Minibinder substitutions against Orientia TPR repeat-containing protein 07

The target is TPR repeat-containing protein 07 from Orientia, possibly a single domain of it: MQDKARLAEKHFYVGVSFLKLNKYQEAIENFDLAIKYKPNYSEAYVNKGFCLDSLGQQQAAIENFDLAIKYNPNYANAYDNKGFCLGKLGQL

The starting design is an 88-residue minibinder: MEELRRAFERFLRSGRLSLSGFYQFASEALKKYPNAAEIFRVLLRAAERELAAGRASPKDRELIEEIIKIDRHLLEFYAIQDELKASQ

In silico complex, binder last:
């Protein structure tokens, strides 16, 4: 239990580092590992969604924002990111 | 890689050390040099040297410690990728 939580936090941290390097695919790989160890990790879903959106995969991004909202309904960043992503889809 | 190390040493000693500055530096290095594991090995060693030298202010020491942590994680990631490529 605590080992899984620690691994989830490690991979989340590494994912954020890759996100800041604009290495979106590498970031996604690490957010997926964070989610593997903590399936309700709303922040990891939001950041994965952001990376997917940055790669032009808006539908997949929205699925991840919805999962973030499912696990934390009060997570304003997930709603904000979903709204921006939906706006992009409306402009295509 | 000598040019990269010297540039990073200047960054570490600039008096304007920040994590955003580090990520900017690392991002540019990833564009310029082909071997990501070697990049982070060089950055890690330079940061470890600067910390050990004892020149850093308390604020910069804390930032260098965080940079070392980031370098270690990124080096580990890219070293594993290099191993997988070598096995193909």
């Amino acid at each position: 239990m605590q080992d899984k939580a620690r691994l989830a936090e490690k991979h989340f941290y590494v994912g954020v580092s890759f996100l800041k390097l604009n290495k979106y695919q590498e970031a996604i790989e690490n957010f997926d590992l964070a989610i593997k160890y903590k399936p309700n990790y709303s922040e990891a879903y939001v950041n994965k969604g952001f990376c997917l959106d940055s790669l032009g995969q808006q539908q997949a991004a929205i699925e991840n924002f919805d999962l973030a909202i499912k696990y934390n309904p009060n997570y304003a960043n997930a709603y904000d990111n979903k709204g921006f992503c939906l706006g992009k889809l409306g402009q295509l | 890689m000598e040019e990269l190390r010297r540039a990073f040493e200047r960054f570490l000693r600039s008096g304007r050390l920040s994590l955003s500055g580090f990520y900017q530096f690392a991002s540019e290095a990833l564009k310029k040099y082909p071997n990501a594991a070697e990049i982070f090995r060089v950055l890690l060693r330079a940061a470890e040297r600067e910390l050990a030298a004892g020149r850093a202010s308390p604020k910069d020491r804390e930032l260098i410690e965080e940079i070392i942590k980031i370098d270690r994680h990124l080096l580990e990631f890219y070293a594993i990728q290099d191993e997988l490529k070598a096995s193909q």

The site is a largely helical surface of the target, where Tyr13, Val14, Phe18 and Leu21 form a mostly hydrophobic patch with Lys10, Ser17, Lys20 and Glu26 alongside. The binder's helix 4 covers the stretch around Lys10, Tyr13 and Phe18, while its helix 2 meets Ser17, Lys20 and Leu21. All structures and binding effects described here are computed predictions, not experimental findings. Each design is made from and compared with the working design, the best so far, which is initially the starting sequence. Substitutions are always in the binder.

1. Leu30→Met + Lys69→Leu. Leu30, on helix 2, rests against the target's Leu21, and Lys69, on helix 4, lies along the target's Tyr13. Predicted affinity is essentially unchanged, and neither substitution is kept. Met30 still meets Leu21 and also reaches the target's Lys23, while Leu69 holds the Tyr13 contact. Both replacements probably supply much the same nonpolar surface as before, since the hydrocarbon stem of a lysine can cover a ring as leucine does.

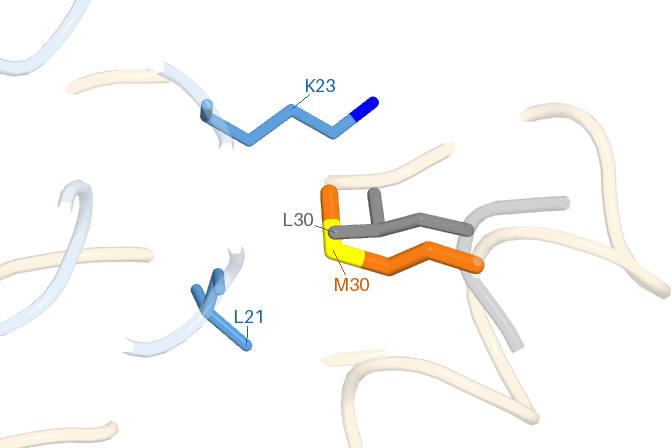
Leu30→Met beside the target's Leu21 and Lys23, with the old side chain in gray, the new one in orange and target residues in blue. Each close-up shows one of several predicted models, with close polar atoms joined by dashes; the text follows the consensus of the predictions, so the two can differ.

2. Gln81→Lys. Gln81, on helix 4, only grazes the target's Glu29. The substitution leaves the predicted stability of the complex about where it was, and Gln81 stays. Lys81 does form a salt bridge with Glu29, and the binder's Phe77 picks up the target's Asn30. An ion pair at the rim of an interface often gains little, because both charges are already well solvated, and that may be the case here.

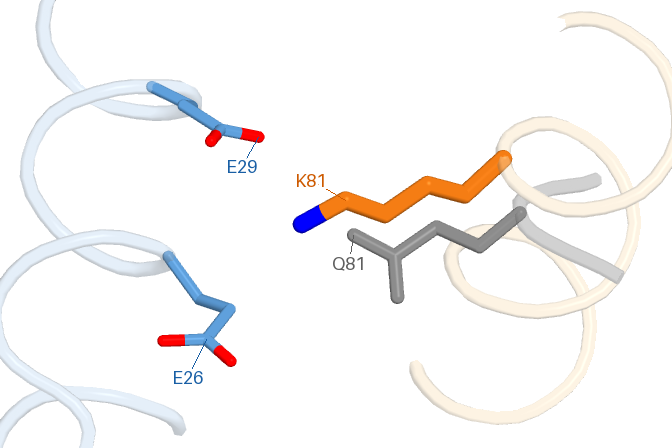
Gln81→Lys with the target's Glu26 and Glu29.

3. Tyr23→Phe. The binder's Tyr23, on helix 2, hydrogen-bonds to the target's Ser17 and lies against Ser17, Lys20 and Leu21. Predicted affinity holds about level, so the working design keeps its tyrosine. Phe23 gives up the hydrogen bond but covers the same residues, which suggests that the ring contributes more than the hydroxyl.

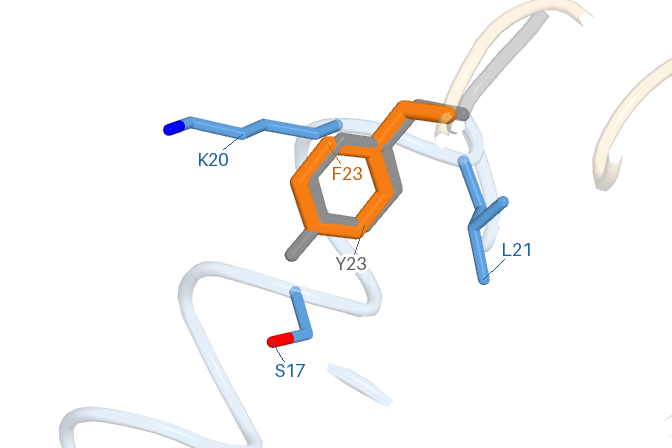
Tyr23→Phe with the target's Ser17, Lys20 and Leu21.

4. Glu66→Thr + Phe77→Gln. Both sit on helix 4, where Glu66 hydrogen-bonds to the target's Tyr13 and Phe77 lies against the target's Phe18 and Glu26. The pair is predicted to destabilize the complex greatly and is dropped. Thr66 makes no lasting contact, and Gln77 touches Val14 and Phe18 but not Glu26. Elsewhere the binder's Lys69 leaves Tyr13 and its Leu74 gains Ser17. Threonine is probably too short to reach the Tyr13 hydroxyl, and a polar amide is a poor stand-in for a ring beside Phe18. Either loss could account for the result.

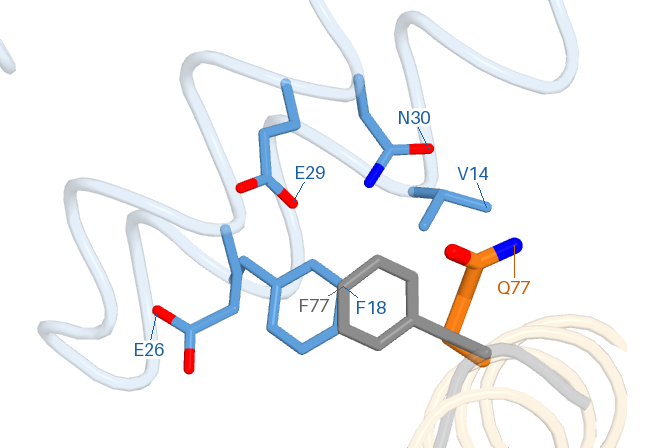
Phe77→Gln with the target's Val14, Phe18, Glu26, Glu29 and Asn30.

5. Ala26→Gly + Leu74→Ile. Ala26, on helix 2, just brushes the target's Leu21, and Leu74, on helix 4, sits against the target's Phe18. Predicted affinity rises, and this becomes the working design. Gly26 remains marginal and Ile74 still meets Phe18, so the contact changes lie elsewhere. The binder's Ser27 and its helix 3 residue Phe40 now reach Leu21, Phe77 gains the target's Glu29, and His73 loses the target's Lys10. Removing a methyl group and reshaping a neighboring side chain may let the binder settle more closely around Leu21, though neither substitution can be credited alone.

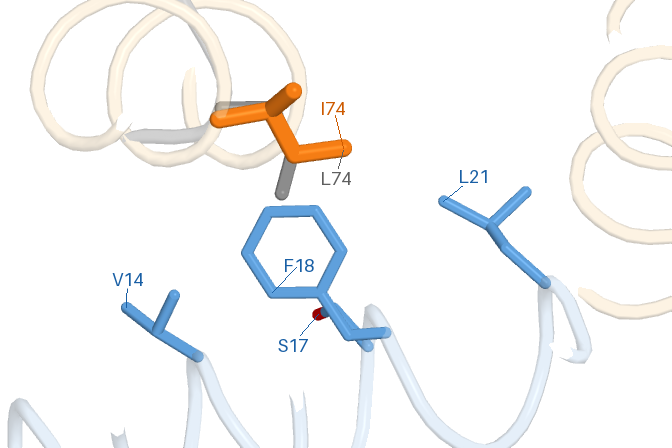
Leu74→Ile with the target's Val14, Ser17, Phe18 and Leu21.

6. His73→Leu. In the working design, His73 on helix 4 contacts the target's Tyr13 and Val14. Leucine here is predicted to stabilize the complex, and it is carried forward along with Gly26 and Ile74. Leu73 keeps both contacts and restores the one with the target's Lys10. The ring of Tyr13, the methyl groups of Val14 and the stem of Lys10 offer a largely nonpolar seat, which likely suits leucine better than a polar imidazole.

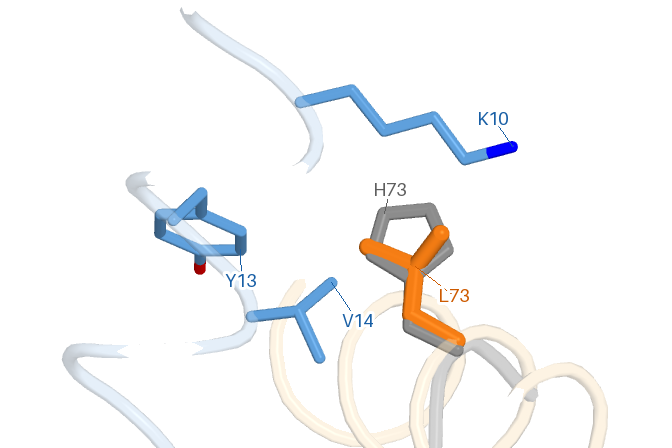
His73→Leu with the target's Lys10, Tyr13 and Val14.

7. Ile74→Leu + Glu76→Arg. Ile74 touches the target's Phe18, and Glu76, also on helix 4, forms a salt bridge with the target's Lys10. Predicted affinity falls sharply, and both substitutions are discarded. The binder can no longer be placed reliably, so there are no new contacts to read. Leucine at 74 was compatible with the starting complex, which puts more suspicion on Arg76: it would replace an attraction to Lys10 with a repulsion. Undoing Ile74 may add to the cost.

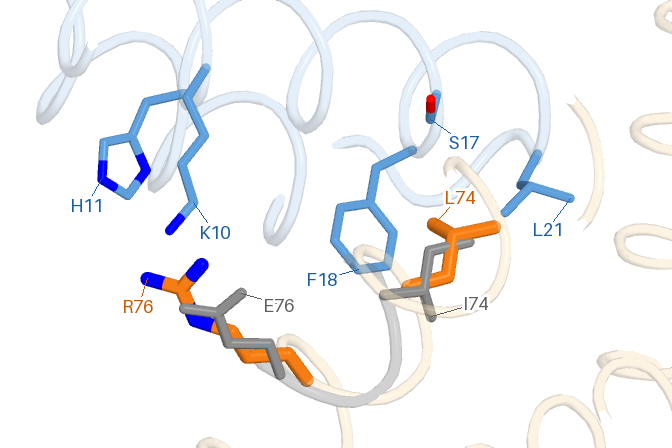
Glu76→Arg + Ile74→Leu, overlaid on the working design's pose, with the target's Lys10, His11, Ser17, Phe18 and Leu21.

8. Tyr23→Thr + Phe77→Ile. The binder's Tyr23 covers the target's Ser17, Lys20 and Leu21, while Phe77 by now spans the target's Phe18, Glu26, Glu29 and Asn30. The result is a large predicted destabilization, and the working design stands. The model settles on no dependable binding mode. Each substitution trades a broad ring for a short, β-branched side chain, plausibly leaving gaps under both helices, but their shares cannot be separated.

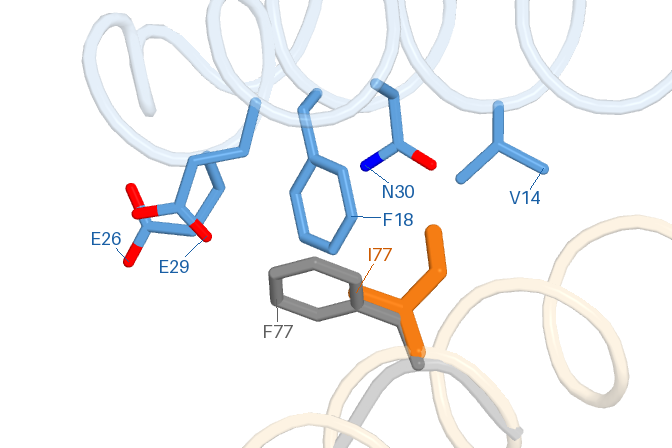
Phe77→Ile, overlaid on the working design's pose, with the target's Val14, Phe18, Glu26, Glu29 and Asn30.

9. Leu30→Arg. The binder's Leu30 now lies against the target's Leu21 and Lys23. This single substitution is enough to make predicted affinity fall steeply, and it is not kept. The position of the binder becomes uncertain. Arginine would bring a positive charge next to both a hydrophobic side chain and a lysine. Since methionine was tolerated in design 1, charge is a likelier problem than a modest gain in length.

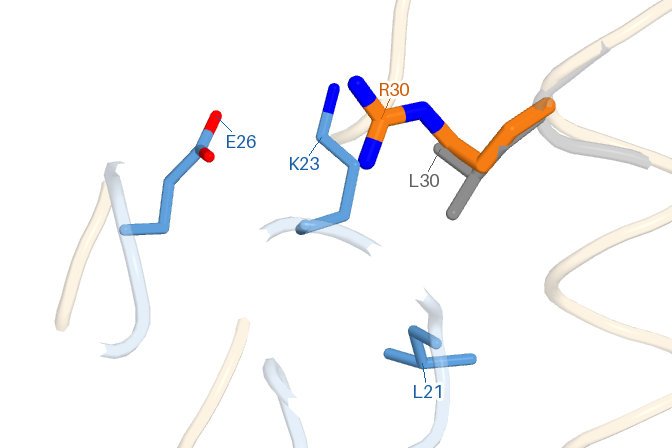
Leu30→Arg, overlaid on the working design's pose, with the target's Leu21, Lys23 and Glu26.

10. Tyr23→Phe + Phe77→Met. The binder's Tyr23 supplies the hydrogen bond to the target's Ser17, and Phe77 reaches from the target's Phe18 across to Glu26, Glu29 and Asn30. The complex is predicted to be much less stable, so neither change is adopted. Phe23 keeps the ring contacts, again without the hydrogen bond. Met77 holds Phe18 and Asn30 and finds the target's His11, but leaves both glutamates. Phe23 alone was neutral in design 3, albeit in the starting background, so Met77 is the likelier cause. Hydrophobicity without a flat ring seems insufficient here.

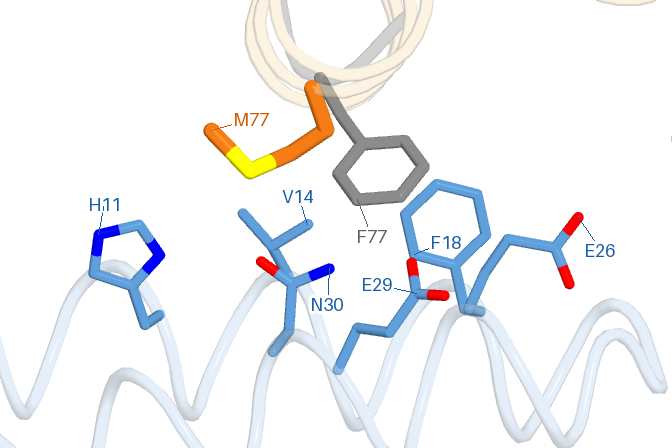
Phe77→Met with the target's His11, Val14, Phe18, Glu26, Glu29 and Asn30.

11. Tyr78→Trp. Tyr78, on helix 4, leans on the target's Phe18. Predicted affinity falls a long way, and tyrosine is retained. Trp78 still touches Phe18, while the binder's Leu73 loses the target's Lys10. The larger indole may nudge helix 4 out of position, but so small a change in contacts does not explain the size of the drop.

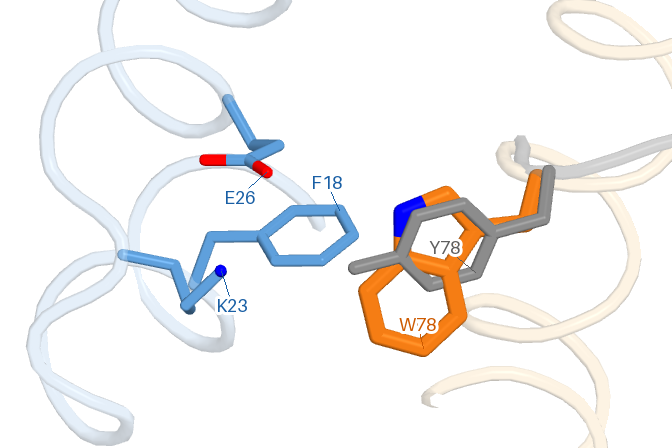
Tyr78→Trp with the target's Phe18, Lys23 and Glu26.

12. Tyr23→Lys + Gly26→Met. On helix 2, Tyr23 sits over the target's Ser17, Lys20 and Leu21, and Gly26 is in slight contact with Leu21. Together the substitutions are predicted to destabilize the complex severely, and they are set aside. No trustworthy arrangement of the two chains emerges. Lys23 in the binder would remove the ring and put a like charge near the target's Lys20, while Met26 could crowd a spot where only alanine and glycine have been seen to fit. Either may be responsible.

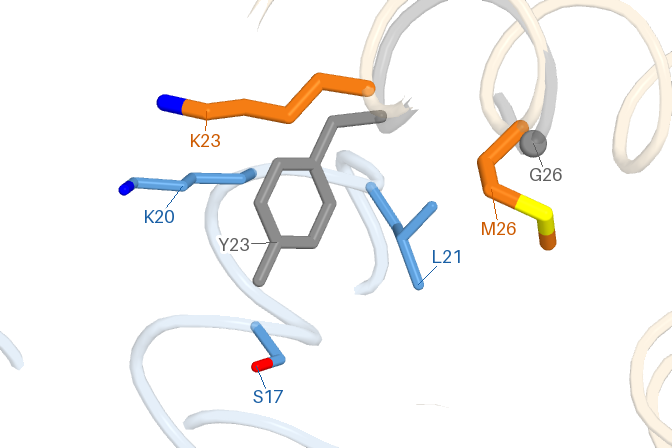
Tyr23→Lys + Gly26→Met, overlaid on the working design's pose, with the target's Ser17, Lys20 and Leu21.

13. Ser27→Leu + Tyr78→Phe. Ser27, on helix 2, touches the target's Leu21, and Tyr78 meets the target's Phe18. A large fall in predicted affinity follows, leaving the working design as it is. The modelled placement is too doubtful to yield contacts. Leucine may be too bulky where helix 2 comes close to Leu21, but the loss of the Tyr78 hydroxyl is not tested separately and cannot be dismissed.

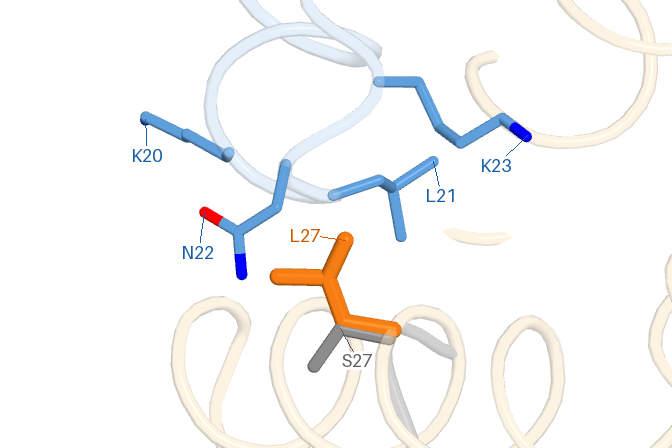
Ser27→Leu, overlaid on the working design's pose, with the target's Lys20, Leu21, Asn22 and Lys23.

14. Phe40→Asn + Ile70→Phe. Phe40 reaches the target's Leu21 from helix 3, and Ile70, on helix 4, rests on the target's Tyr13. This design is predicted to form a far less stable complex and goes no further. Its docking is unresolved. Asparagine would withdraw nonpolar cover from Leu21 and might loosen the binder's own core, while a ring at 70 may not fit against Tyr13. The pairing leaves open which matters more.

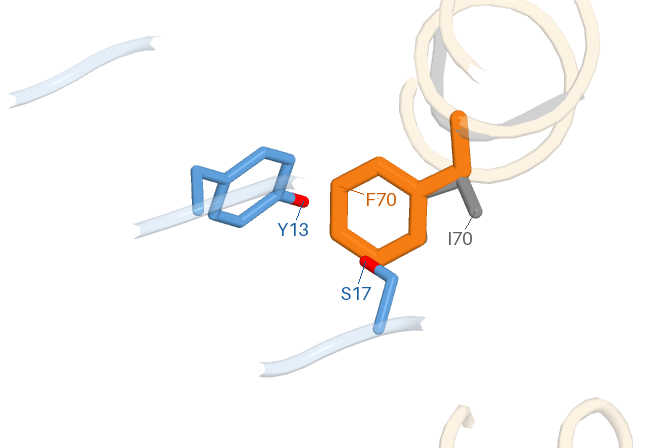
Ile70→Phe, overlaid on the working design's pose, with the target's Tyr13 and Ser17.

15. Tyr23→His + Leu73→Lys. The binder's Tyr23 engages the target's Ser17, Lys20 and Leu21, and Leu73 sits among the target's Lys10, Tyr13 and Val14. Predicted affinity falls heavily, and the pair is rejected. The model cannot locate the binder on the target with any certainty. Lys73 would put a charge into a nonpolar seat next to Lys10, and the smaller, more polar ring of His23 may also contribute.

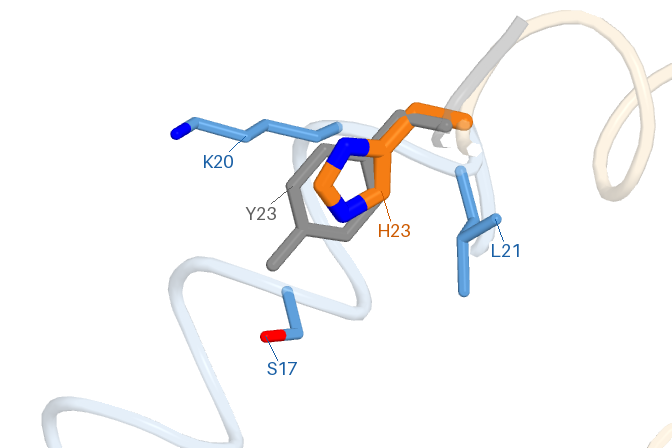
Tyr23→His with the target's Ser17, Lys20 and Leu21.

16. Tyr23→His + Leu73→Ala. The same residues change: Tyr23 at the target's Ser17, Lys20 and Leu21, and Leu73 at the target's Lys10, Tyr13 and Val14. The predicted destabilization is again large, and the working design is unchanged. This time the binder is placed, and His23 reproduces the tyrosine's contacts, hydrogen bond included. Ala73 has only a faint contact with Val14, so the emptied seat is the likelier cause, although His23 is not tested alone. Design 15 differs only at 73, which suggests that a charge there disturbs docking more than a gap does.

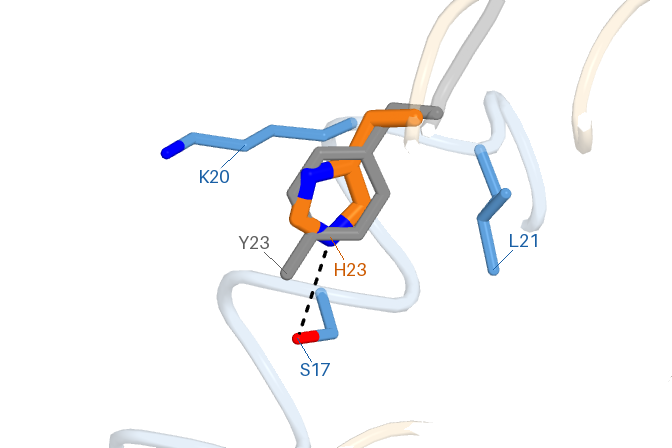
Tyr23→His alongside the target's Ser17, Lys20 and Leu21.

The best design overall is design 6, which carries Ala26→Gly + His73→Leu + Leu74→Ile. Its predicted affinity is far above that of the starting design, and its interface is modelled with confidence.

Its sequence is: MEELRRAFERFLRSGRLSLSGFYQFGSEALKKYPNAAEIFRVLLRAAERELAAGRASPKDRELIEEIIKIDRLILEFYAIQDELKASQ

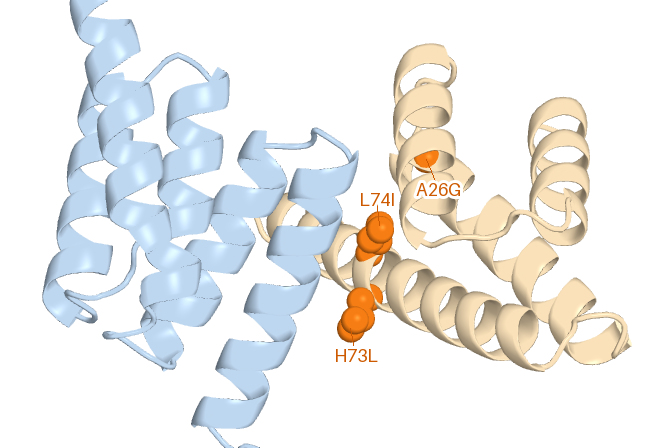
The final complex, with the target in pale blue, the binder in pale orange and the side chains that differ from the start as orange spheres.

For this target, the predictions favor a closely fitted, mostly nonpolar binder face. On helix 4, they favor a medium-sized aliphatic residue at 73 against the target's Lys10, Tyr13 and Val14, where leucine is the only gain isolated by a single substitution. Around the target's Phe18 they favor Ile74, a phenylalanine ring at 77 and tyrosine rather than tryptophan at 78. Ile70 and Glu66 at the target's Tyr13, and Glu76 opposite its Lys10, are worth retaining, though each is changed only as part of a pair.

Around the target's Leu21, the predictions favor an aromatic ring at binder position 23, with the hydroxyl apparently optional, small residues at 26 and 27, leucine or methionine at 30, and phenylalanine at 40. The support for 26, 27 and 40 also comes from paired substitutions. The predictions argue against positive charge near the target's lysines, most clearly at binder position 30 and probably at 23, 73 and 76. They also disfavor shrinking 73, giving up the ring at 77 and adding bulk where the fit is already close, and they show no benefit from an extra salt bridge to the target's Glu29.